The binder covers a surface of a bacterial DUF5678 domain-containing protein that is built mostly from strands, with a few helix and loop residues alongside. Hydrophobic and charged side chains lie close together here, and stretches of backbone are open to hydrogen bonding. Every structure and outcome that follows reflects a prediction model's view of the interface rather than a laboratory measurement.

The target sequence: MTTEKHNYLQLIKANQWASRVFINGDPITITVKDIFVKNSDEFTEFIDQNNEHRILRSELIEVPTFTMD

The starting binder, an antibody Fv: VH: QVQLQQWGAGLLKPSETLSLTCAVYGGSLSNYYLSWIRQPPGKGLEWIGEITADGSTNYNPSLKSRVTISVDTSKNQFSLKLSSVTAADTAVYYCARMLIEGTADDYINWGQGTLVTVSS VL: DVVMTQSPLSLPVTPGEPASISCRSSQSPLYPGVDMPVDWYLQKPGQSPQLLIYLTSRRASGVPDRFSGSGSGTDFTLKISRVEAEDVGVYYCMQDSQPPLTFGQGTKVEIK

Binder residues carry H: for the heavy chain or L: for the light chain, and residues without a prefix belong to the target. Numbering runs sequentially along each chain and follows no antibody scheme. At the outset, CDR-H3 lies along the target from His53 to Arg57, while CDR-L1 and CDR-L3 follow Asp34 to Asn39. Each step edits the parent, meaning the best design so far, and is judged against it.

## Step 1: H:Gly102 and L:Leu55

What do H:Gly102 to Ser and L:Leu55 to Ile do to affinity for the target? They lower it, the model predicts.

In the parent, the glycine pairs backbone to backbone with Ile55, and the leucine rests against Phe36 and Glu45. The edited binder cannot be placed reliably, so we have no new contacts to read and cannot tell which edit is responsible. Neither is kept.

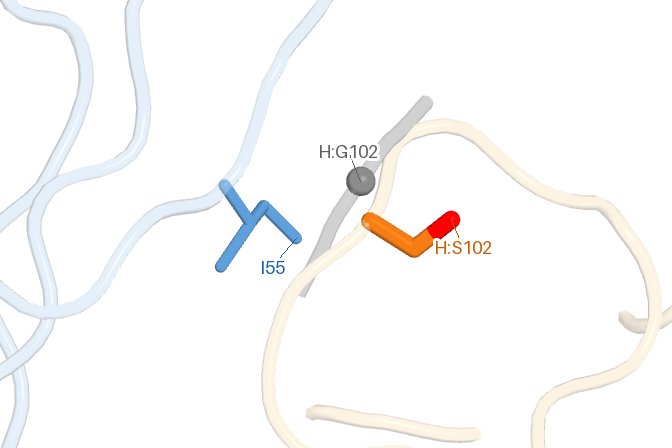
H:Gly102 to Ser beside Ile55, with the old side chain in gray, the new one in orange and target residues in blue, as in every close-up. Throughout, dashed lines are the polar contacts of just the one model drawn; the description keeps to bonds found in a majority of the models.

## Step 2: H:Gly102 and H:Thr103

Would the binder bind better or worse after H:Gly102 to Thr and H:Thr103 to Ser? Far worse, by the prediction.

H:Thr103 only grazes Glu52 and His53 in the parent, whereas the glycine bonds to the backbone of Ile55. Again no dependable structure emerges. A branched side chain may fit poorly where two backbones meet, though the paired edits leave that unproven. The parent stays.

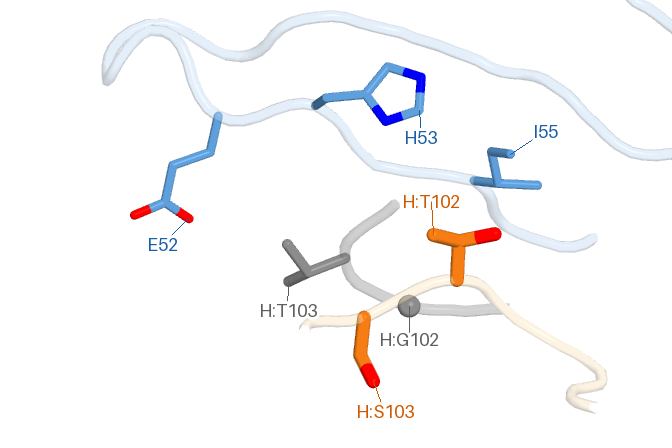
H:Gly102 to Thr and H:Thr103 to Ser, with Glu52, His53 and Ile55.

## Step 3: H:Ile100

Is H:Ile100 to Phe expected to increase affinity? Yes, an increase is expected.

Both side chains lie against Phe43, but an aromatic ring plausibly offers that target ring a broader partner. Elsewhere, hydrogen bonds appear from H:Tyr107 to Lys38 and from L:Gln98 to Ser40, while L:Val34 loses touch with Val37. H:Phe100 is carried forward.

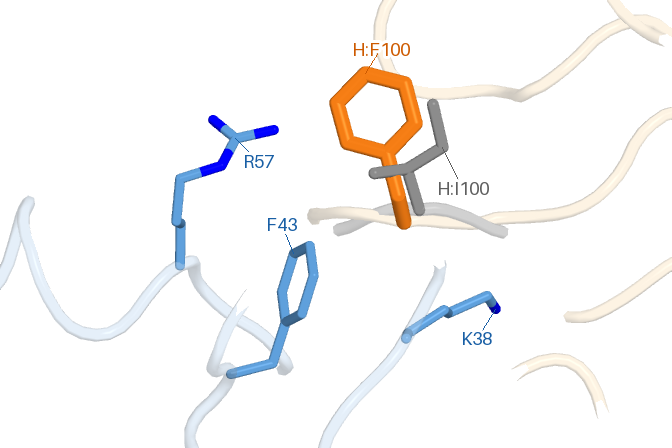
H:Ile100 to Phe among Lys38, Phe43 and Arg57.

## Step 4: L:Asp35

Would L:Asp35 to Ser help or hurt the interaction? It is predicted to hurt.

The aspartate sits against Asp34, a like charge, and pairs its backbone with Ile35 and Val37. Serine replaces the repulsion with a hydrogen bond to Asp34, yet loses the backbone bond to Val37. Although L:Val34 regains Val37, other contacts with Val37, Asn39 and Ser40 disappear. Those losses may outweigh the relief of charge, and the edit is dropped.

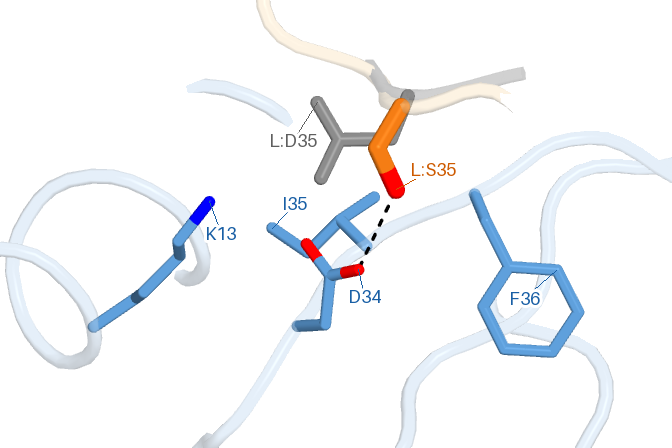
L:Asp35 to Ser near Lys13, Asp34, Ile35 and Phe36.

## Step 5: H:Glu101 and H:Gly102

Briefly, what of H:Glu101 to Ser with H:Gly102 to Glu? The pair greatly impairs predicted binding.

The parent's glutamate lies against Leu56 and forms a salt bridge with Arg57. These edits in effect slide the acid along by one position, onto the glycine that pairs with Ile55. The model finds no convincing arrangement, and either change could be the cause. The parent is retained.

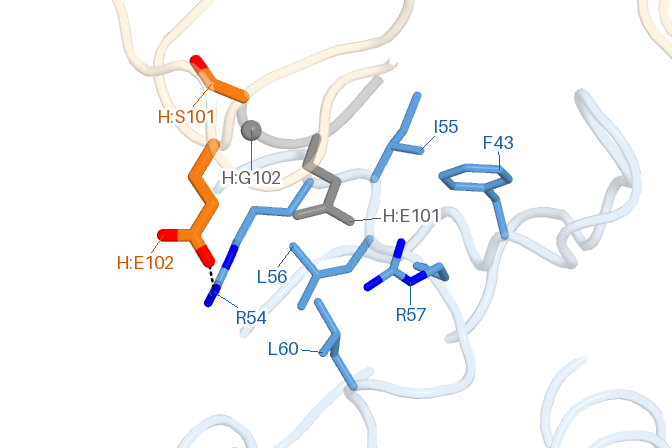
H:Glu101 to Ser and H:Gly102 to Glu, with Arg54, Ile55, Leu56 and Arg57.

## Step 6: H:Tyr33 and H:Thr103

What do H:Tyr33 to Leu and H:Thr103 to His do to affinity? Together they raise it in the model.

Leucine gives up the tyrosine's packing against Lys38 and Asn39, and several heavy-chain hydrogen bonds to those residues vanish too. Histidine, however, hydrogen-bonds to Glu52 and lies against Glu52 and Arg54, where threonine hardly reached the target. H:Phe100 also gains Arg57, and L:Met36 gains Val37. The histidine is a tempting explanation, but the edits are not separated. Both enter the parent.

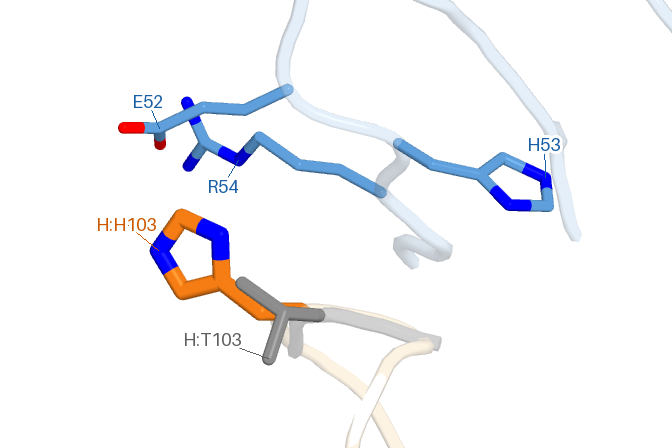
H:Thr103 to His beside Glu52, His53 and Arg54.

## Step 7: L:Tyr31 and L:Asp35

Would binding be better or worse after L:Tyr31 to Arg and L:Asp35 to Ser? Better, according to the prediction.

The tyrosine has no lasting contact in the parent, whereas arginine reaches His6 and forms a salt bridge with Glu42. Serine hydrogen-bonds to Asp34 and this time preserves the backbone pairing with both Ile35 and Val37. The same serine edit fared worse alone in an earlier parent, so either its surroundings matter or the arginine outweighs its cost. Both edits are kept.

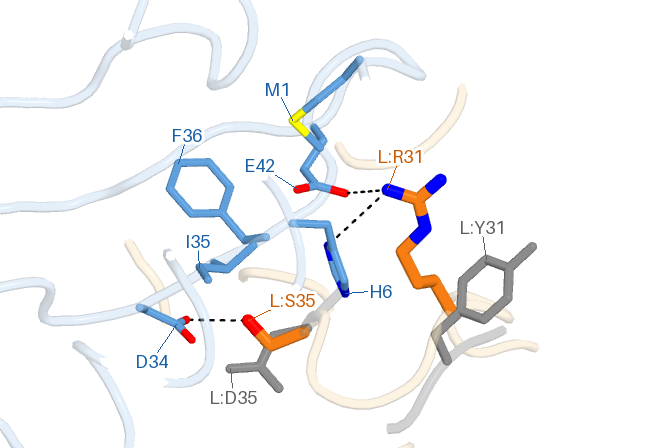
L:Tyr31 to Arg and L:Asp35 to Ser, with His6, Asp34, Ile35 and Glu42.

## Step 8: H:Leu33

Should we expect H:Leu33 to Trp to increase affinity? No, a large decrease is expected.

Leucine only brushes Asn39, and tryptophan settles against it. Meanwhile H:Leu99 loses Ile55, which H:Tyr107 picks up, and H:Phe100 loses Arg57. The bulky ring may gain its own contact at the price of displacing CDR-H3. Leucine stays.

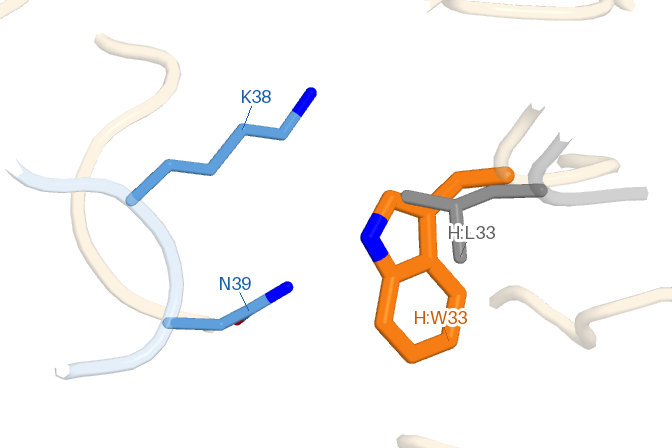
H:Leu33 to Trp near Lys38 and Asn39.

## Step 9: L:Arg31

Would L:Arg31 to Lys help or hurt? Neither, really, as predicted binding is about the same.

Lysine retains the salt bridge with Glu42 but lacks the arginine's contact with His6. This suggests that the positive charge matters more here than the shape of the group carrying it. The parent keeps its arginine.

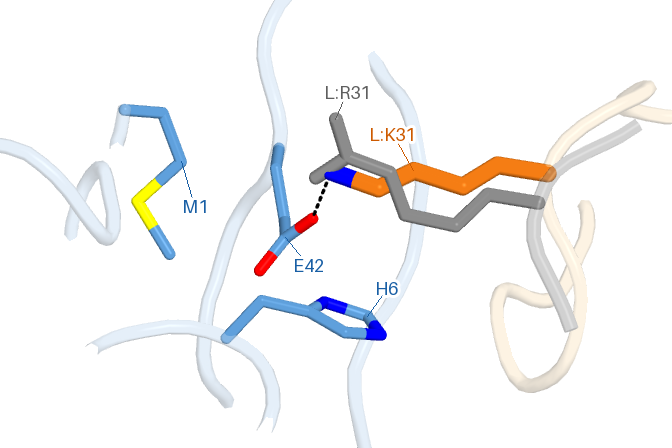
L:Arg31 to Lys with Met1, His6 and Glu42.

## Step 10: H:Leu99

In short, how does H:Leu99 to Gly affect binding? It severely impairs it in the model.

The backbone hydrogen bond to Lys38 survives, but no side chain remains to cover Ile55. H:Phe100 also lets go of Arg57, and H:His103 loses its hydrogen bond to Glu52 and its packing against Arg54. Leucine probably both buries hydrophobic surface and steadies the loop, which flexible glycine would not do. The edit is discarded.

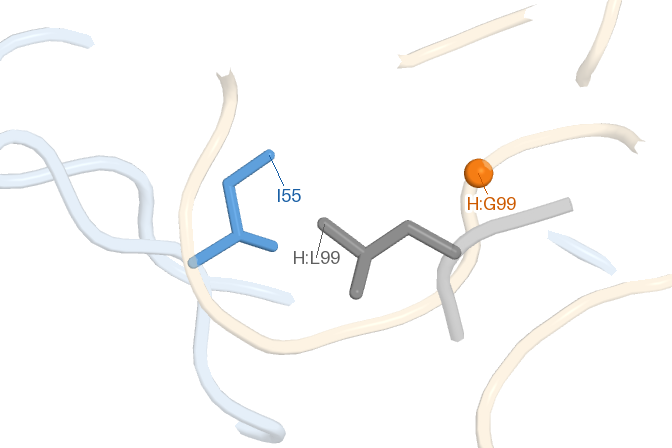
H:Leu99 to Gly beside Ile55.

## Step 11: H:Gly102 and L:Arg58

What happens to affinity with H:Gly102 to Gln and L:Arg58 to Gly? It is predicted to fall sharply.

One edit adds a side chain where the binder pairs with the backbone of Ile55, and the other removes the salt-bridge partner of Glu45. The resulting complex is too uncertain to interpret. Ser, Thr, Glu and Gln in place of H:Gly102 have all accompanied such uncertainty, which suggests little room there, although each came with a second edit. The parent stands.

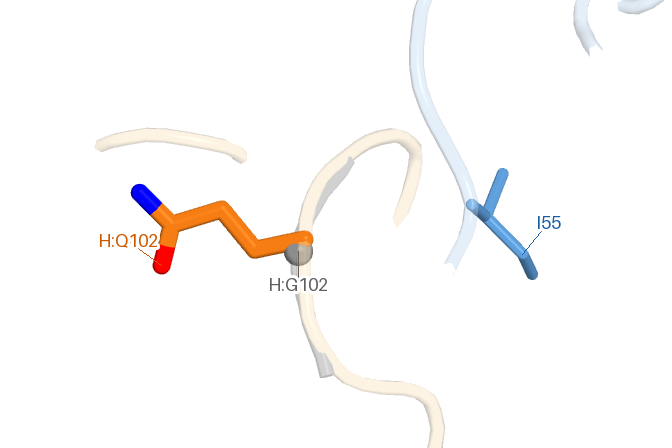
H:Gly102 to Gln beside Ile55.

## Step 12: L:Arg31 and L:Leu55

Would the binder hold better or worse after L:Arg31 to Phe and L:Leu55 to Pro? Much worse, the model indicates.

Phenylalanine cannot reproduce the salt bridge with Glu42. Proline removes the leucine that covers Phe36 and Glu45, and it could also distort CDR-L2. With no trustworthy structure, both explanations remain conjecture. Neither edit goes forward.

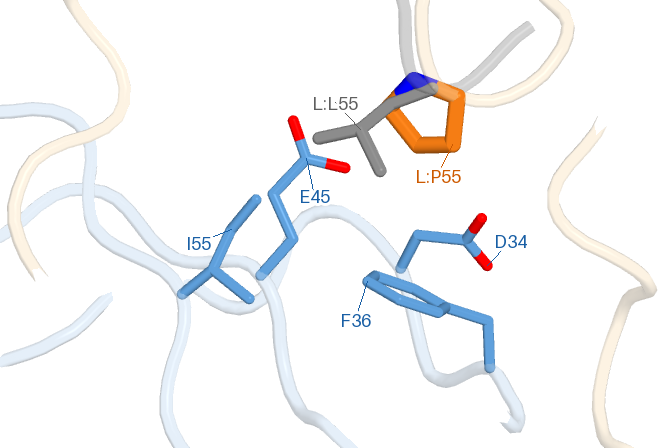
L:Leu55 to Pro among Asp34, Phe36, Glu45 and Ile55.

## Step 13: H:Phe100 and L:Arg58

Are H:Phe100 to Ile and L:Arg58 to Lys expected to increase affinity? No, a steep drop is expected.

Isoleucine keeps Phe43 but no longer touches Arg57, and neighboring H:Leu99 loses Ile55. Lysine lies against Glu45 and preserves the salt bridge. The visible losses are thus in CDR-H3, but that does not show the lysine to be harmless. The parent is unchanged.

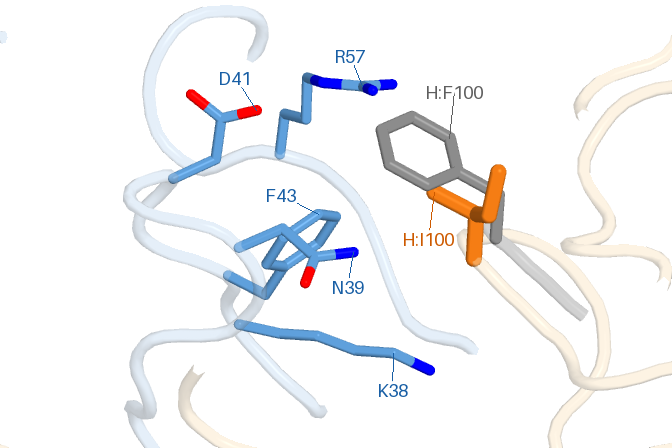
H:Phe100 to Ile with Lys38, Asn39, Asp41, Phe43 and Arg57.

## Step 14: L:Arg58

Would L:Arg58 to Leu help or hurt the interaction? It hurts the modelled interaction a great deal.

Leucine nestles against Glu45 and His53, but the salt bridge with Glu45 is gone, as is the hydrogen bond from L:Tyr54 to His53. Packing around Ile55 is reshuffled, and L:Arg31 leaves His6. A nonpolar neighbor seems a poor substitute for an opposite charge beside this carboxylate, so arginine remains.

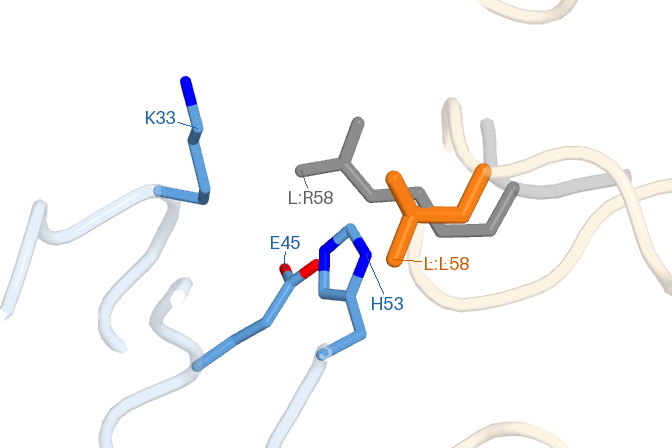
L:Arg58 to Leu near Lys33, Glu45 and His53.

## Step 15: L:Met36

Briefly, what does L:Met36 to Arg mean for binding? It is predicted to improve it.

Methionine has no consistent contact in the parent, while arginine lies against Val37, which L:Val34 relinquishes. No new salt bridge appears. The hydrocarbon stem of arginine may supply useful packing, though this exchange hardly explains the gain in full. L:Arg36 joins the parent.

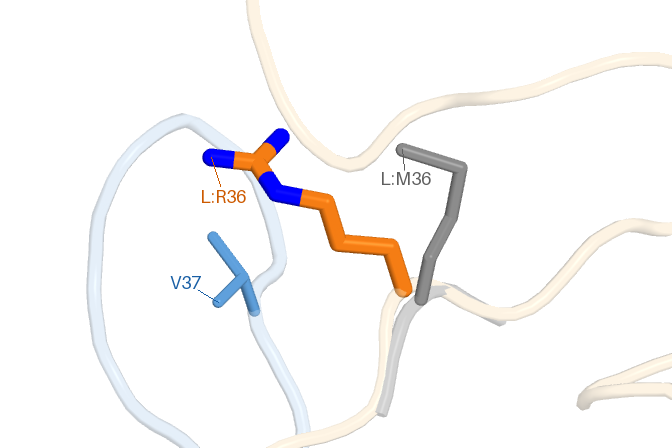
L:Met36 to Arg beside Val37.

## Step 16: L:Asp96

What does L:Asp96 to Asn do to affinity? It lowers the computed affinity.

Asparagine is nearly the same size, touches Lys38 and keeps the backbone bond to Asn39. Being neutral, it cannot form the aspartate's salt bridge with Lys38, and a new hydrogen bond from the backbone of H:Phe100 to that lysine apparently does not compensate. So close a substitution points to the charge itself. Aspartate is retained.

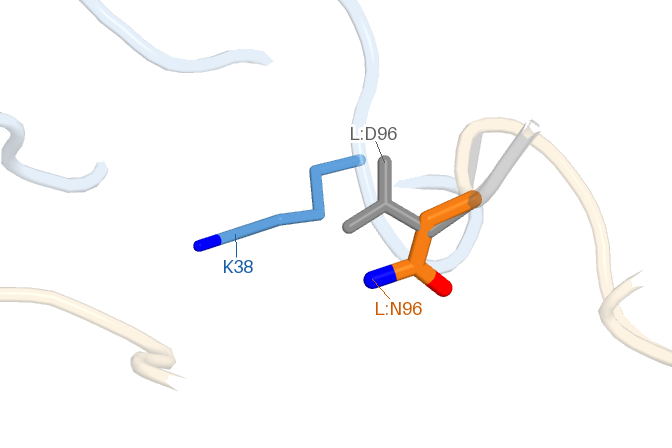
L:Asp96 to Asn beside Lys38.

## Step 17: H:Phe100

Would binding be better or worse after H:Phe100 to Ile on its own? Worse, by the model's estimate.

Phenylalanine now spans Asn39, Phe43 and Arg57, whereas isoleucine reaches only Phe43. H:Leu99 loses Ile55 and L:Arg36 loses Val37, although some packing appears elsewhere. This agrees with step 3 and suggests that the larger ring fills the site better. The parent keeps it.

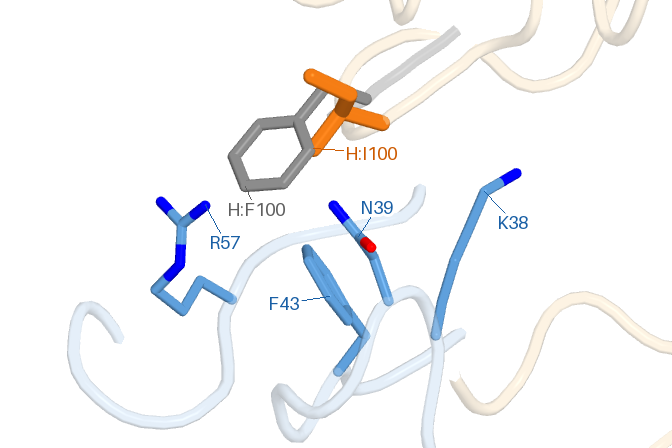
H:Phe100 to Ile among Lys38, Asn39, Phe43 and Arg57.

## Step 18: H:Ala104 and L:Pro37

Should H:Ala104 to Ser and L:Pro37 to Thr increase affinity? No, a decrease is expected.

Serine keeps the backbone pairing with His53 and trades alanine's packing for further hydrogen bonds to it. Threonine touches Phe36, as proline does. CDR-L1 gains contacts with Val37 and His6, but L:Arg36 loses Val37 and L:Tyr54 loses its hydrogen bond to His53. Serine may compete for His53, or the loop may loosen without proline, and this step cannot distinguish the two. Both edits are dropped.

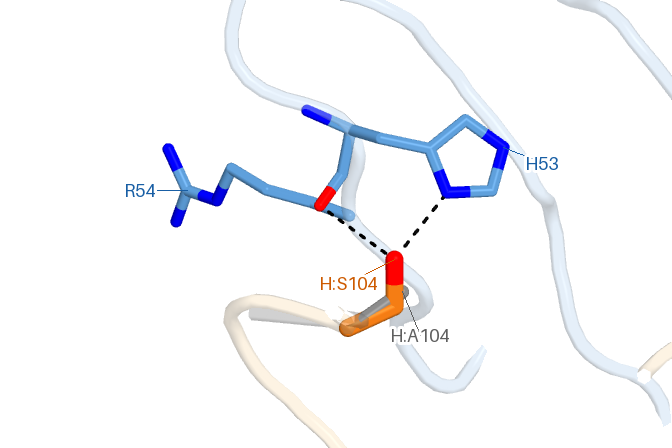
H:Ala104 to Ser with His53 and Arg54.

## The resulting design

The best design overall comes from step 15, and it is predicted to bind far better than the start, with a confidently modelled interface. It carries H:Tyr33 to Leu, H:Ile100 to Phe, H:Thr103 to His, L:Tyr31 to Arg, L:Asp35 to Ser and L:Met36 to Arg.

Its sequence: VH: QVQLQQWGAGLLKPSETLSLTCAVYGGSLSNYLLSWIRQPPGKGLEWIGEITADGSTNYNPSLKSRVTISVDTSKNQFSLKLSSVTAADTAVYYCARMLFEGHADDYINWGQGTLVTVSS VL: DVVMTQSPLSLPVTPGEPASISCRSSQSPLRPGVSRPVDWYLQKPGQSPQLLIYLTSRRASGVPDRFSGSGSGTDFTLKISRVEAEDVGVYYCMQDSQPPLTFGQGTKVEIK

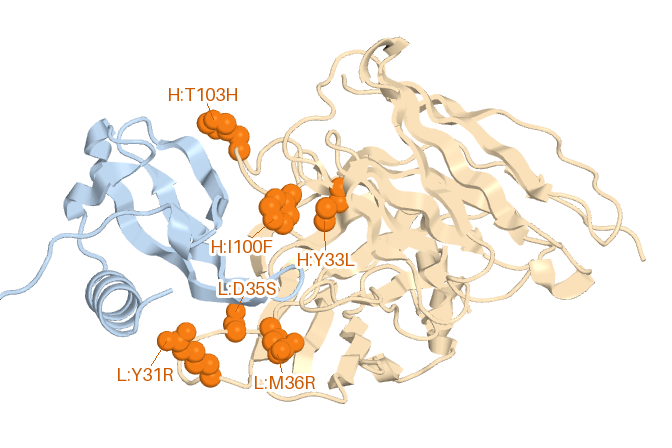
The whole final complex, with the target in pale blue, the binder in pale orange and the side chains that differ from the start as orange spheres.

## What does this target want from a binder?

The predictions favor a CDR-H3 that pairs its backbone with His53 and Ile55, supported by hydrophobic H:Leu99 against Ile55 and aromatic H:Phe100 against Phe43 and Arg57. On the less direct evidence of paired edits, they also favor acidic H:Glu101 facing Arg57, tiny H:Gly102, hydrogen-bonding H:His103 at Glu52 and small H:Ala104.

In the light chain they favor complementary charges, with L:Arg58 opposite Glu45, L:Asp96 opposite Lys38, and L:Arg31 or a lysine in its place opposite Glu42. Long L:Arg36 is preferred to methionine beside Val37. The best design also keeps nonpolar L:Pro37 and L:Leu55 over Phe36, and L:Ser35 paired with the backbone of Ile35 and Val37, although serine there was unfavorable when tried alone.

The predictions argue against replacing H:Gly102, stripping the side chain from H:Leu99, putting tryptophan in place of H:Leu33, or neutralizing the partners of Glu45 and Lys38. They also counsel against judging an edit by its new contact alone, since several edits that add a contact disturb others and lower the predicted affinity.